Side-chain replacements in an antibody Fv directed against an excisionase

The site on this excisionase from Comamonadaceae posed a problem of mixed chemistry. Its largely helical surface placed greasy side chains beside acidic and basic ones, so a binder had to cover nonpolar patches without stranding a charge away from water or a partner. All structures and changes in binding described here came from computation, not experiment.

Target: MKHTETSETRADANVPALGPEWIRAEKYFELTGTPVETVRHYKKQGWWLPGKHIATVANRLHVNIKEADAWISKQAKNSQRA

Starting Fv: VH: EVQLQQSGAELVKPGASVKLSCTASGFTVTDYFMHWVKQRPEQGLEWIGRILLEYKIIKYDPKFQGKATITADTSSNTAYLQLSSLTSEDTAVYYCARIFVSNYWGQGTTLTVSS VL: DIVLTQSQKFMSTSVGDRVSVTCKASQNIMSFFAWYQQKPGQSPKALIYSASKRHSGVPDRFTGSGSGTDFTLTISNVQSEDLAEYFCQQNLGESYTFGGGTKLEIK

Structure prediction before any mutation:
């Protein structure tokens, strides 16, 4: 049996268990050209949400590559709004 | 040394299919987004799509949906572009690339579709 | 989808000049934008990513600027080897569309 309640309940309530789609922000930069500073900016602005687009594990920033890609695509549609 | 080596020129008939290859050295092709770009004389560059096989992410420009199929194979370290139902509009040079932070391009493959 | 327009298809300049290549997006693309150079007979080469960041090995005379809808590639102190076609590209949408290109001629 896994003991997820004791290790994941305190500050990490909004952070899912990291799966294969979660990559270090430095790797995300290597793959997409998005600077780590830009990822931090998106977090600070509340555009990328803990537990959905980003997560901090052991003081290392991670990005969900599929959720980030979906968010970027949605911005193209949203920028067409009046 | 990072290199992308593309397959040789192709001359094919309308209605046929073709599979173009792009073999990487110096890195594992499935660990990076591999992009495909079409270039026709005087038409400029057209983005076809990209693949990141490690995370099963594949995307196409809508104009190439149904025309192009992008795949990659870890054992041969090769990315592929398959084009179906060829017409004269498919006559072009096709590039594979690992871009944005990286700047690696294949030499291009010339495809000629002619009766 | 997102259209990029390079209104100047051809430009002519001289060695030592300063020239600007422009690109306009049909919608706000923030800084999800890049510049490419293609010299005659060669594959394309990336110059600028994230609108203003130079790729490794790109000379300082190449400067990218702009955000949103209006982007500019400026070449200071133009050199004879800058003879090329220059393309813009956006990477915000589902498709990473290119502009139509600007051919730079050096006298």

Numbering is sequential along each chain. Binder residues are marked heavy or light, and unmarked residues belong to the target. Each mutant was made from, and compared with, the working design, the best up to that point.

Heavy Tyr55→Asn/light Gly93→Asp sent computed binding sharply down. Heavy Tyr55, in CDR-H2, had rested against Pro20, Glu21 and Ile23, while light Gly93, in CDR-L3, grazed Ser73 and Ala76. The mutant could not be placed reliably, so the lost ring and the added charge remained only possible causes.

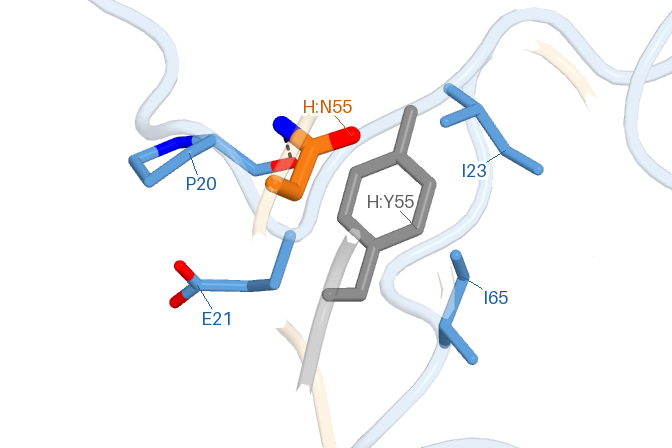
Heavy Tyr55→Asn near Pro20, Glu21, Ile23 and Ile65, with old side chains gray, new ones orange and target residues blue in all close-ups. Dashes in these pictures mark polar contacts in a single prediction; the text counts only contacts that most of the models share.

Heavy Ile57→Val/light Tyr49→Trp was predicted to destabilize the complex. The isoleucine had lain against Ile65 and Lys66, and the framework tyrosine against Phe29. Shortening one and enlarging the other may have spoiled the fit, but the mutant's pose was too uncertain to tell.

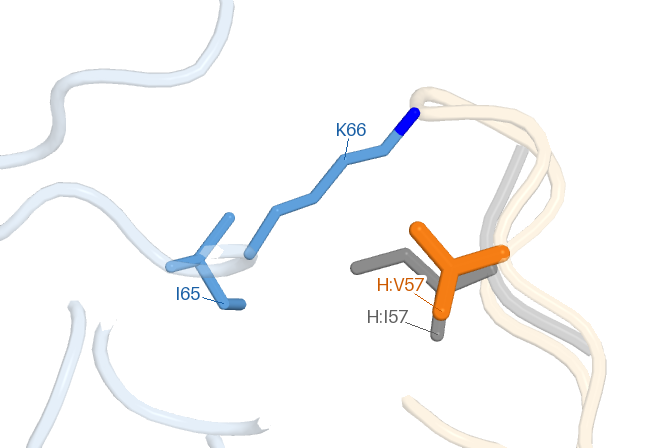
Heavy Ile57→Val, laid onto the earlier pose, with Ile65 and Lys66.

With heavy Tyr32→Asp/light Gly93→Tyr, computed binding fell steeply. Heavy Tyr32, in CDR-H1, had hydrogen-bonded to Glu30 and covered Leu31. An aspartate there could repel Glu30, and a ring replacing the glycine could crowd the helix bearing Ser73, though no dependable pose emerged to support either idea.

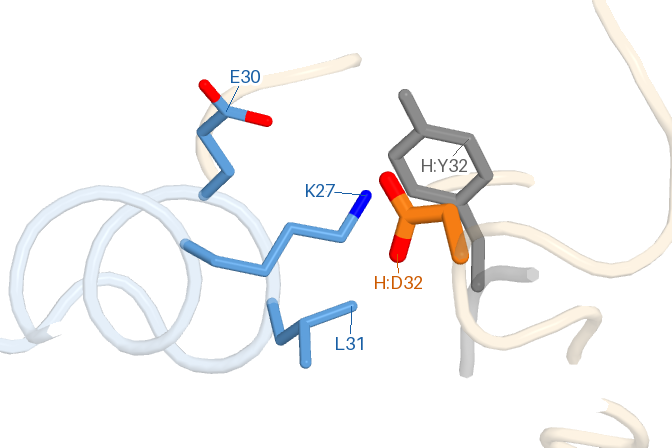
Heavy Tyr32→Asp with Lys27, Glu30 and Leu31.

Heavy Val101→Pro/light Met30→Tyr raised computed binding greatly and became the working design. In CDR-H3, the valine had met Phe29 and Gly33, whereas the proline met Glu30. Light residue 30 moved from Gln75 to Ser79. Heavy Leu52 and heavy Phe100 gained contact with Leu31, the latter also with Gly33, while light Tyr49 and light Ser50 lost their holds on Phe29 and Gly33. Proline may have fixed the loop in a useful shape, but its share of the gain was not isolated.

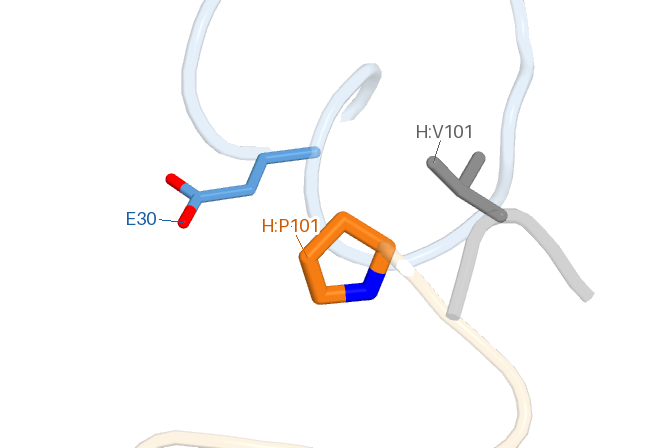
Heavy Val101→Pro beside Glu30, with the old binder laid onto the new pose.

Heavy Leu52→Ile/light Glu94→Leu left computed binding essentially unchanged and was not kept. Isoleucine touched Leu31 as its isomer had, and the new leucine sat more closely against Ser73 than the glutamate. Both exchanges appeared to be tolerated.

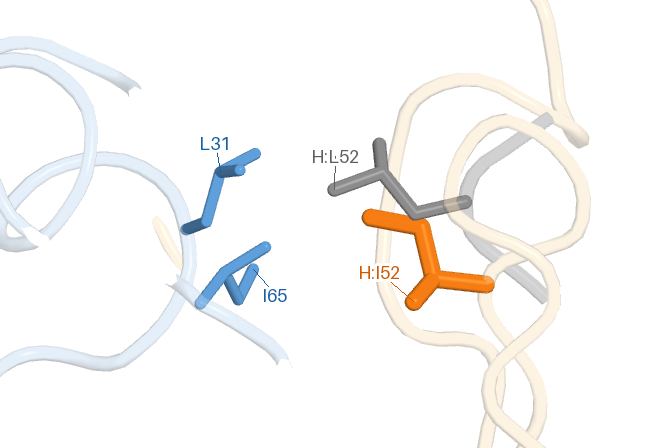
Heavy Leu52→Ile with Leu31 and Ile65.

Heavy Arg50→Tyr/heavy Leu52→Glu/heavy Phe100→Val/light Gly93→Arg was predicted to destabilize the complex severely. The salt bridge from heavy Arg50 to Asp69 disappeared, and valine only skimmed the loop region where heavy Phe100 had covered Leu31, Thr32 and Gly33. The pose shifted, costing heavy Tyr32 its hydrogen bond to Glu30. New bonds from the glutamate to Lys27 and from the arginine to Ser73 evidently did not compensate.

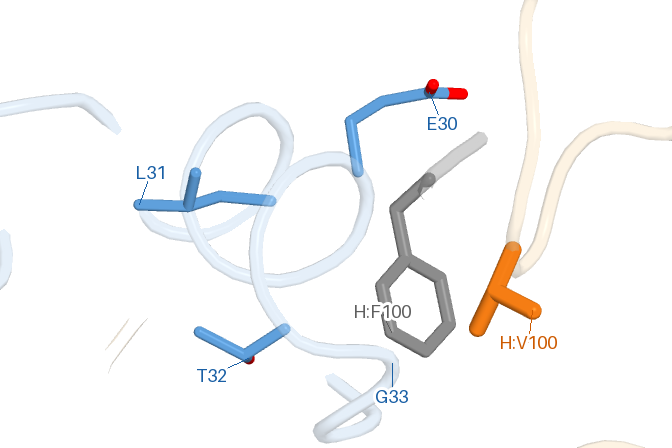
Heavy Phe100→Val with Glu30, Leu31, Thr32 and Gly33.

Computed binding went down with heavy Tyr32→Arg/heavy Tyr55→Leu/heavy Ile57→Tyr/heavy Phe100→Asn. The arginine formed a salt bridge with Glu30 but approached the like charge of Lys27. Leucine touched Glu21 instead of Ile23, and asparagine missed Gly33, although the new tyrosine hydrogen-bonded to Asp69. The polar gains may have been too small to repay the lost aromatic surfaces.

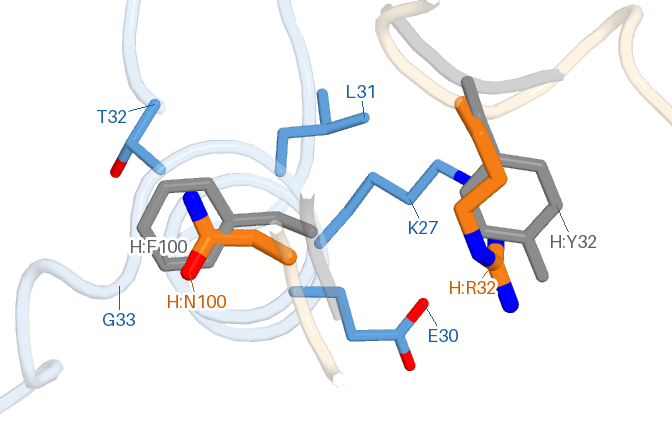
Heavy Phe100→Asn and heavy Tyr32→Arg with Lys27 and Glu30 through Gly33.

Heavy Tyr32→Arg/heavy Tyr55→Asn/heavy Pro101→Arg/light Gly93→Asp caused a large drop in computed binding. The Fv docked differently: heavy residue 32 left Glu30 for Thr32, Gly33 and Thr34, and heavy residue 101 moved to Ile65 and Asp69. The asparagine found no lasting partner, and the aspartate brushed Lys27 and Glu30. So broad a rearrangement could not be assigned to one replacement.

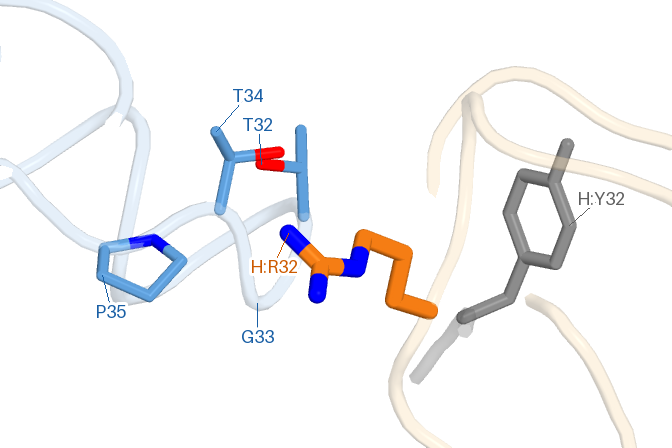
Heavy Tyr32→Arg with Thr32 through Pro35, the old binder laid onto the new pose.

Heavy Tyr55→Phe/light Tyr30→Leu was predicted to stabilize the complex and was carried forward. Where the tyrosine had touched Ile23, phenylalanine also reached Glu21 and Ile65, and its backbone hydrogen-bonded to Lys66. A ring without a hydroxyl plausibly suited the two isoleucines. The leucine left Ser79 and just reached Tyr42. Light Tyr49 regained Phe29 and light Ile2 met Ala76, so the benefit may have been spread across both chains.

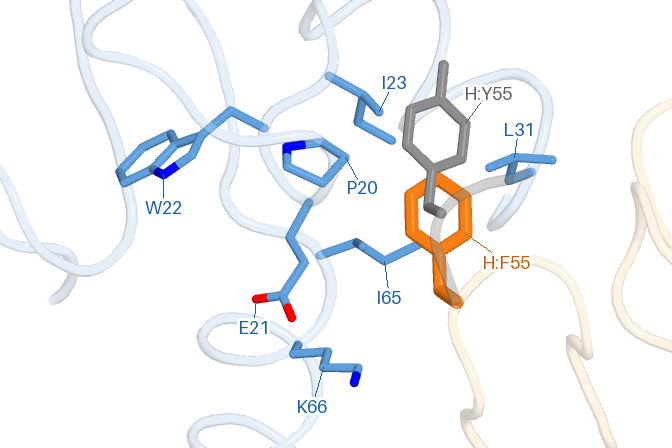
Heavy Tyr55→Phe with Pro20 through Ile23, Leu31, Ile65 and Lys66.

Heavy Lys56→Met/heavy Ile57→Arg/light Asn91→Asp/light Leu92→Gln lowered computed binding. The arginine paired with Asp69 but gave up Ile65, and neither methionine nor aspartate engaged the target. Glutamine spread from Gln75 to Ile72 and Ala76, yet the backbone hydrogen bond between neighboring light Gly93 and Ile72 was lost, as was that between heavy Lys59 and Ser73. Polar groups may have been poor substitutes beside these nonpolar residues.

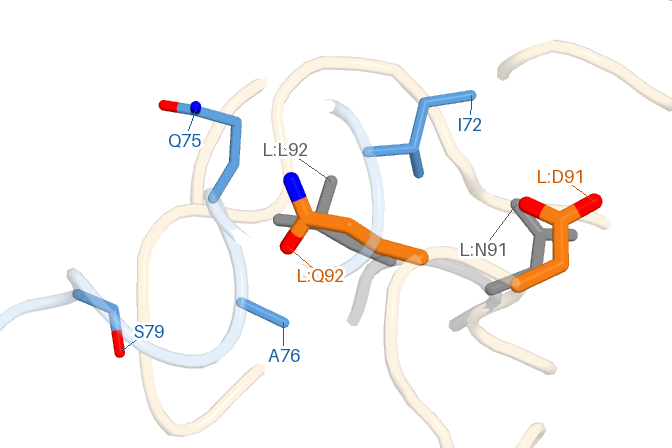
Light Leu92→Gln and light Asn91→Asp with Ile72, Gln75, Ala76 and Ser79.

For heavy Lys59→Asp/light Gln27→Tyr, computed binding declined. The lysine had formed a salt bridge with Asp69 and a hydrogen bond with Ser73, whereas aspartate set one negative charge near another. This reversal was the likelier cause, since the tyrosine, in CDR-L1, turned marginal contacts with Ala76, Ser79 and Gln80 into close packing and hydrogen bonds.

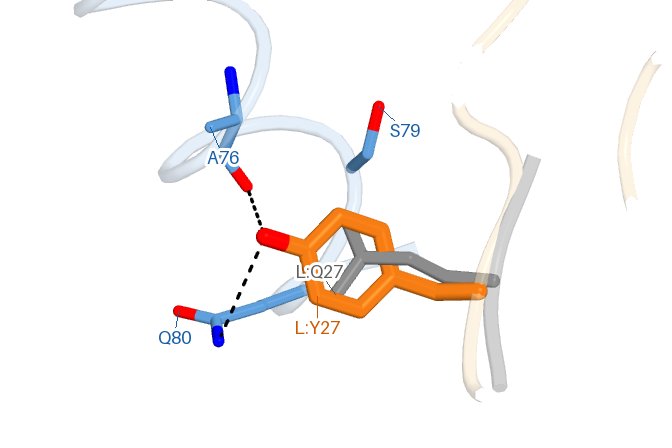
Light Gln27→Tyr with Ala76, Ser79 and Gln80.

Light Asn28→Phe/light Tyr49→Thr made little difference to computed binding, and the working design stood. Light residue 28 stayed clear of the target in both forms. Threonine lost the tyrosine's contacts with Phe29 and Gly33, but light Lys53 gave up its salt bridge with Glu37 and settled against Phe29, perhaps covering for the missing ring.

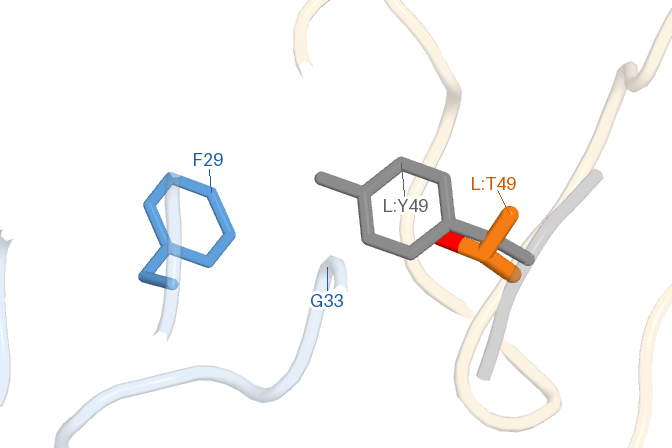
Light Tyr49→Thr with Phe29 and Gly33.

Heavy Phe55→Tyr/heavy Ile57→Leu/heavy Ile99→Met/heavy Phe100→Gly was predicted to be strongly destabilizing. Tyrosine and leucine preserved their predecessors' contacts, and methionine added a faint one with Leu31. Glycine, however, removed the ring that had lain over Thr32 and Gly33, making it the leading suspect. The backbone bond from light Gly93 to Ile72 also vanished.

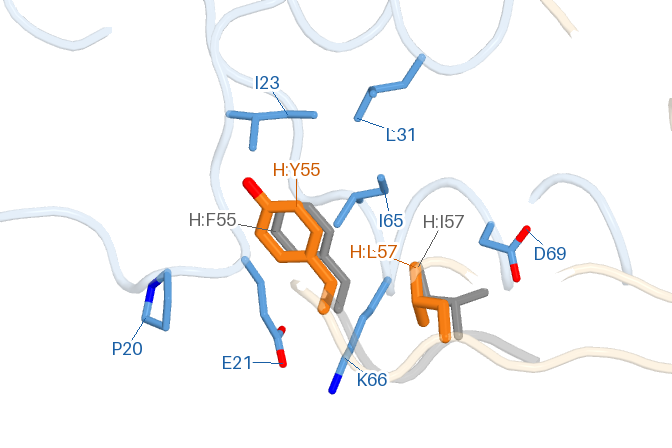
Heavy Phe55→Tyr and heavy Ile57→Leu with Pro20, Glu21, Ile23, Leu31, Ile65, Lys66 and Asp69.

Light Leu92→Asp/light Gly93→Glu drove computed binding far down. Aspartate abandoned the leucine's contact with Gln75, while glutamate lost the glycine's backbone bond to Ile72 and pressed near Asp69. Adjacent acids facing a nonpolar, partly acidic helix probably paid for both dehydration and repulsion.

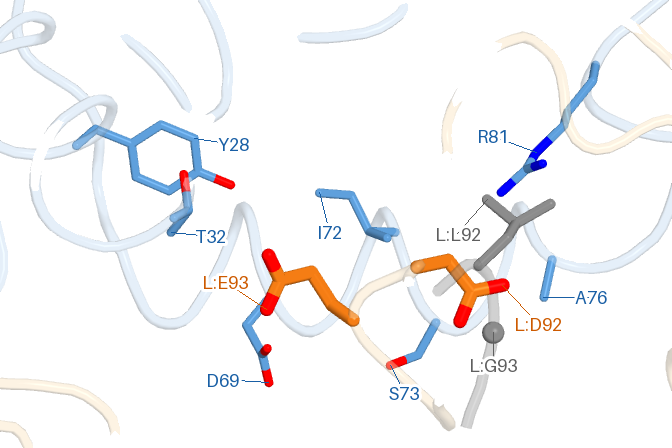
Light Gly93→Glu and light Leu92→Asp near Asp69, Ile72, Ser73 and Ala76, with the old binder laid onto the new pose.

With heavy Asp31→Lys/heavy Ile57→Leu/light Phe32→Leu/light Glu94→Leu, computed binding went up, and this mutant became the working design. The contacts did not explain the gain. Heavy residue 31 still only brushed Leu31, and heavy Leu57 kept Ile65 and Lys66. Light Leu32 loosened contact with Tyr42 and Ile72, and light Leu94 forfeited a salt bridge with Lys77. Removing acids from a binder facing Glu30 and Asp69 may have helped.

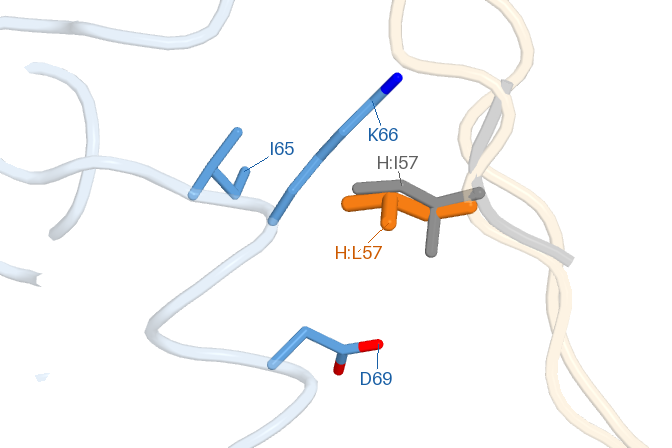
Heavy Ile57→Leu with Ile65, Lys66 and Asp69.

Heavy Phe100→Tyr/light Tyr49→Phe/light Ser50→Lys/light Asn91→Tyr reduced computed binding. Heavy Tyr100 exchanged packing against Thr32 and Gly33 for a backbone bond to Gly33. Light Phe49 kept Phe29 but lost Gly33, and the lysine kept Pro35 but lost the serine's hydrogen bond to the Gly33 backbone. With light Tyr91 also arriving at Gly33, this loop may have become crowded.

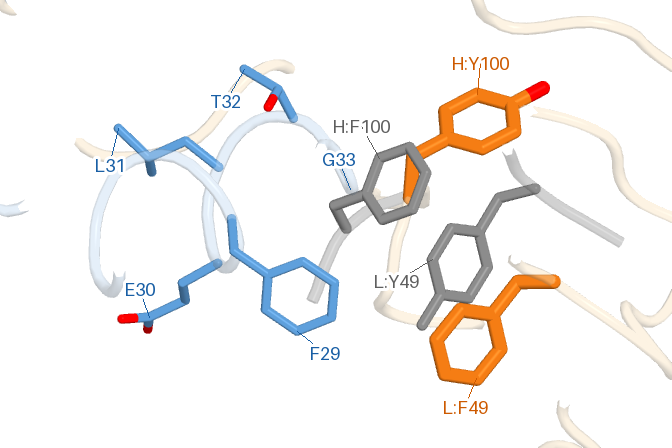
Heavy Phe100→Tyr and light Tyr49→Phe with Phe29 through Gly33.

A large predicted destabilization followed heavy Tyr32→Leu/heavy Phe100→Trp/light Leu32→Phe/light Leu92→Phe. Heavy Leu32 could not hydrogen-bond to Glu30 and scarcely reached Leu31, while light Phe92 lost Gln75. Tryptophan extended to Phe29 and light Phe32 met Tyr42, but light Tyr49 and light Leu30 lost Gly33 and Tyr42, respectively. The larger rings seemed to displace existing contacts.

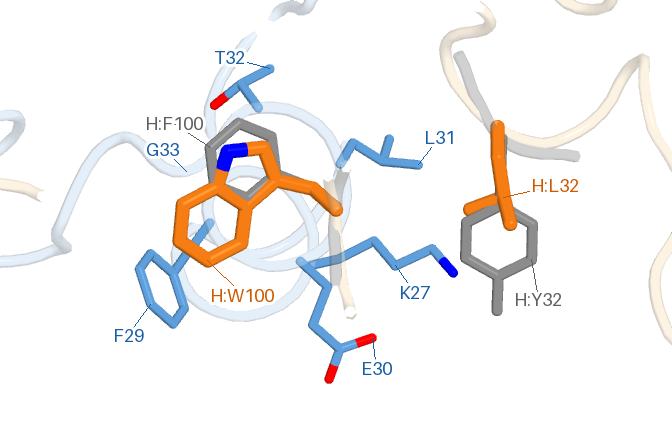
Heavy Phe100→Trp and heavy Tyr32→Leu with Lys27 and Phe29 through Gly33.

Heavy Leu52→Met/heavy Phe100→Gly cut computed binding sharply. Methionine, like leucine, was marginal at Leu31, whereas glycine lost Thr32 and hardly reached Gly33. Light-chain contacts with Gly33, Trp47 and Ala76 also lapsed. As in the earlier mutant with this glycine, the missing ring was the probable cause.

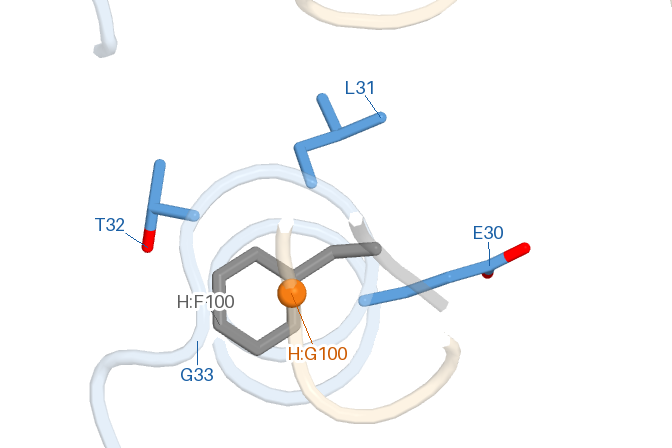
Heavy Phe100→Gly with Glu30 through Gly33.

The best design carried heavy Asp31→Lys/heavy Tyr55→Phe/heavy Ile57→Leu/heavy Val101→Pro and light Met30→Leu/light Phe32→Leu/light Glu94→Leu. Its interface was modelled with confidence, and its computed binding was far above that of the starting Fv.

Best design: VH: EVQLQQSGAELVKPGASVKLSCTASGFTVTKYFMHWVKQRPEQGLEWIGRILLEFKLIKYDPKFQGKATITADTSSNTAYLQLSSLTSEDTAVYYCARIFPSNYWGQGTTLTVSS VL: DIVLTQSQKFMSTSVGDRVSVTCKASQNILSLFAWYQQKPGQSPKALIYSASKRHSGVPDRFTGSGSGTDFTLTISNVQSEDLAEYFCQQNLGLSYTFGGGTKLEIK

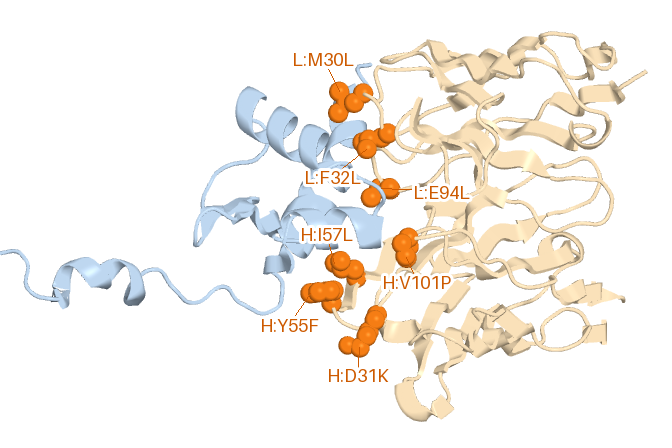
The whole final complex, with the target pale blue, the binder pale orange and side chains that differ from the start as orange spheres.

Although no replacement was tested alone, the predictions favored a consistent arrangement. Around Glu30 through Gly33, they favored heavy Tyr32 for its ring and hydroxyl, heavy Pro101 against Glu30, and heavy Phe100 over Thr32 and Gly33, where smaller, larger and more polar side chains all appeared only in poorer mutants. The Ile23 and Ile65 patch suited an aromatic ring at heavy 55, with phenylalanine in the best design, and leucine or isoleucine at heavy 57. Asp69 was best met by the positive charges of heavy Arg50 and heavy Lys59.

On the light chain, the favored residues were Leu30 against the target's Tyr42 and Trp47, a small hydrogen-bonding Ser50 at the target's Gly33, Leu92 against the target's Gln75, and Gly93, whose backbone bonded to the target's Ile72. Heavy 52 and light 28, 49 and 94 allowed some variation. The predictions argued against acids near Glu30 or Asp69, side chains at light 93, and giving up established nonpolar packing for an extra polar bond.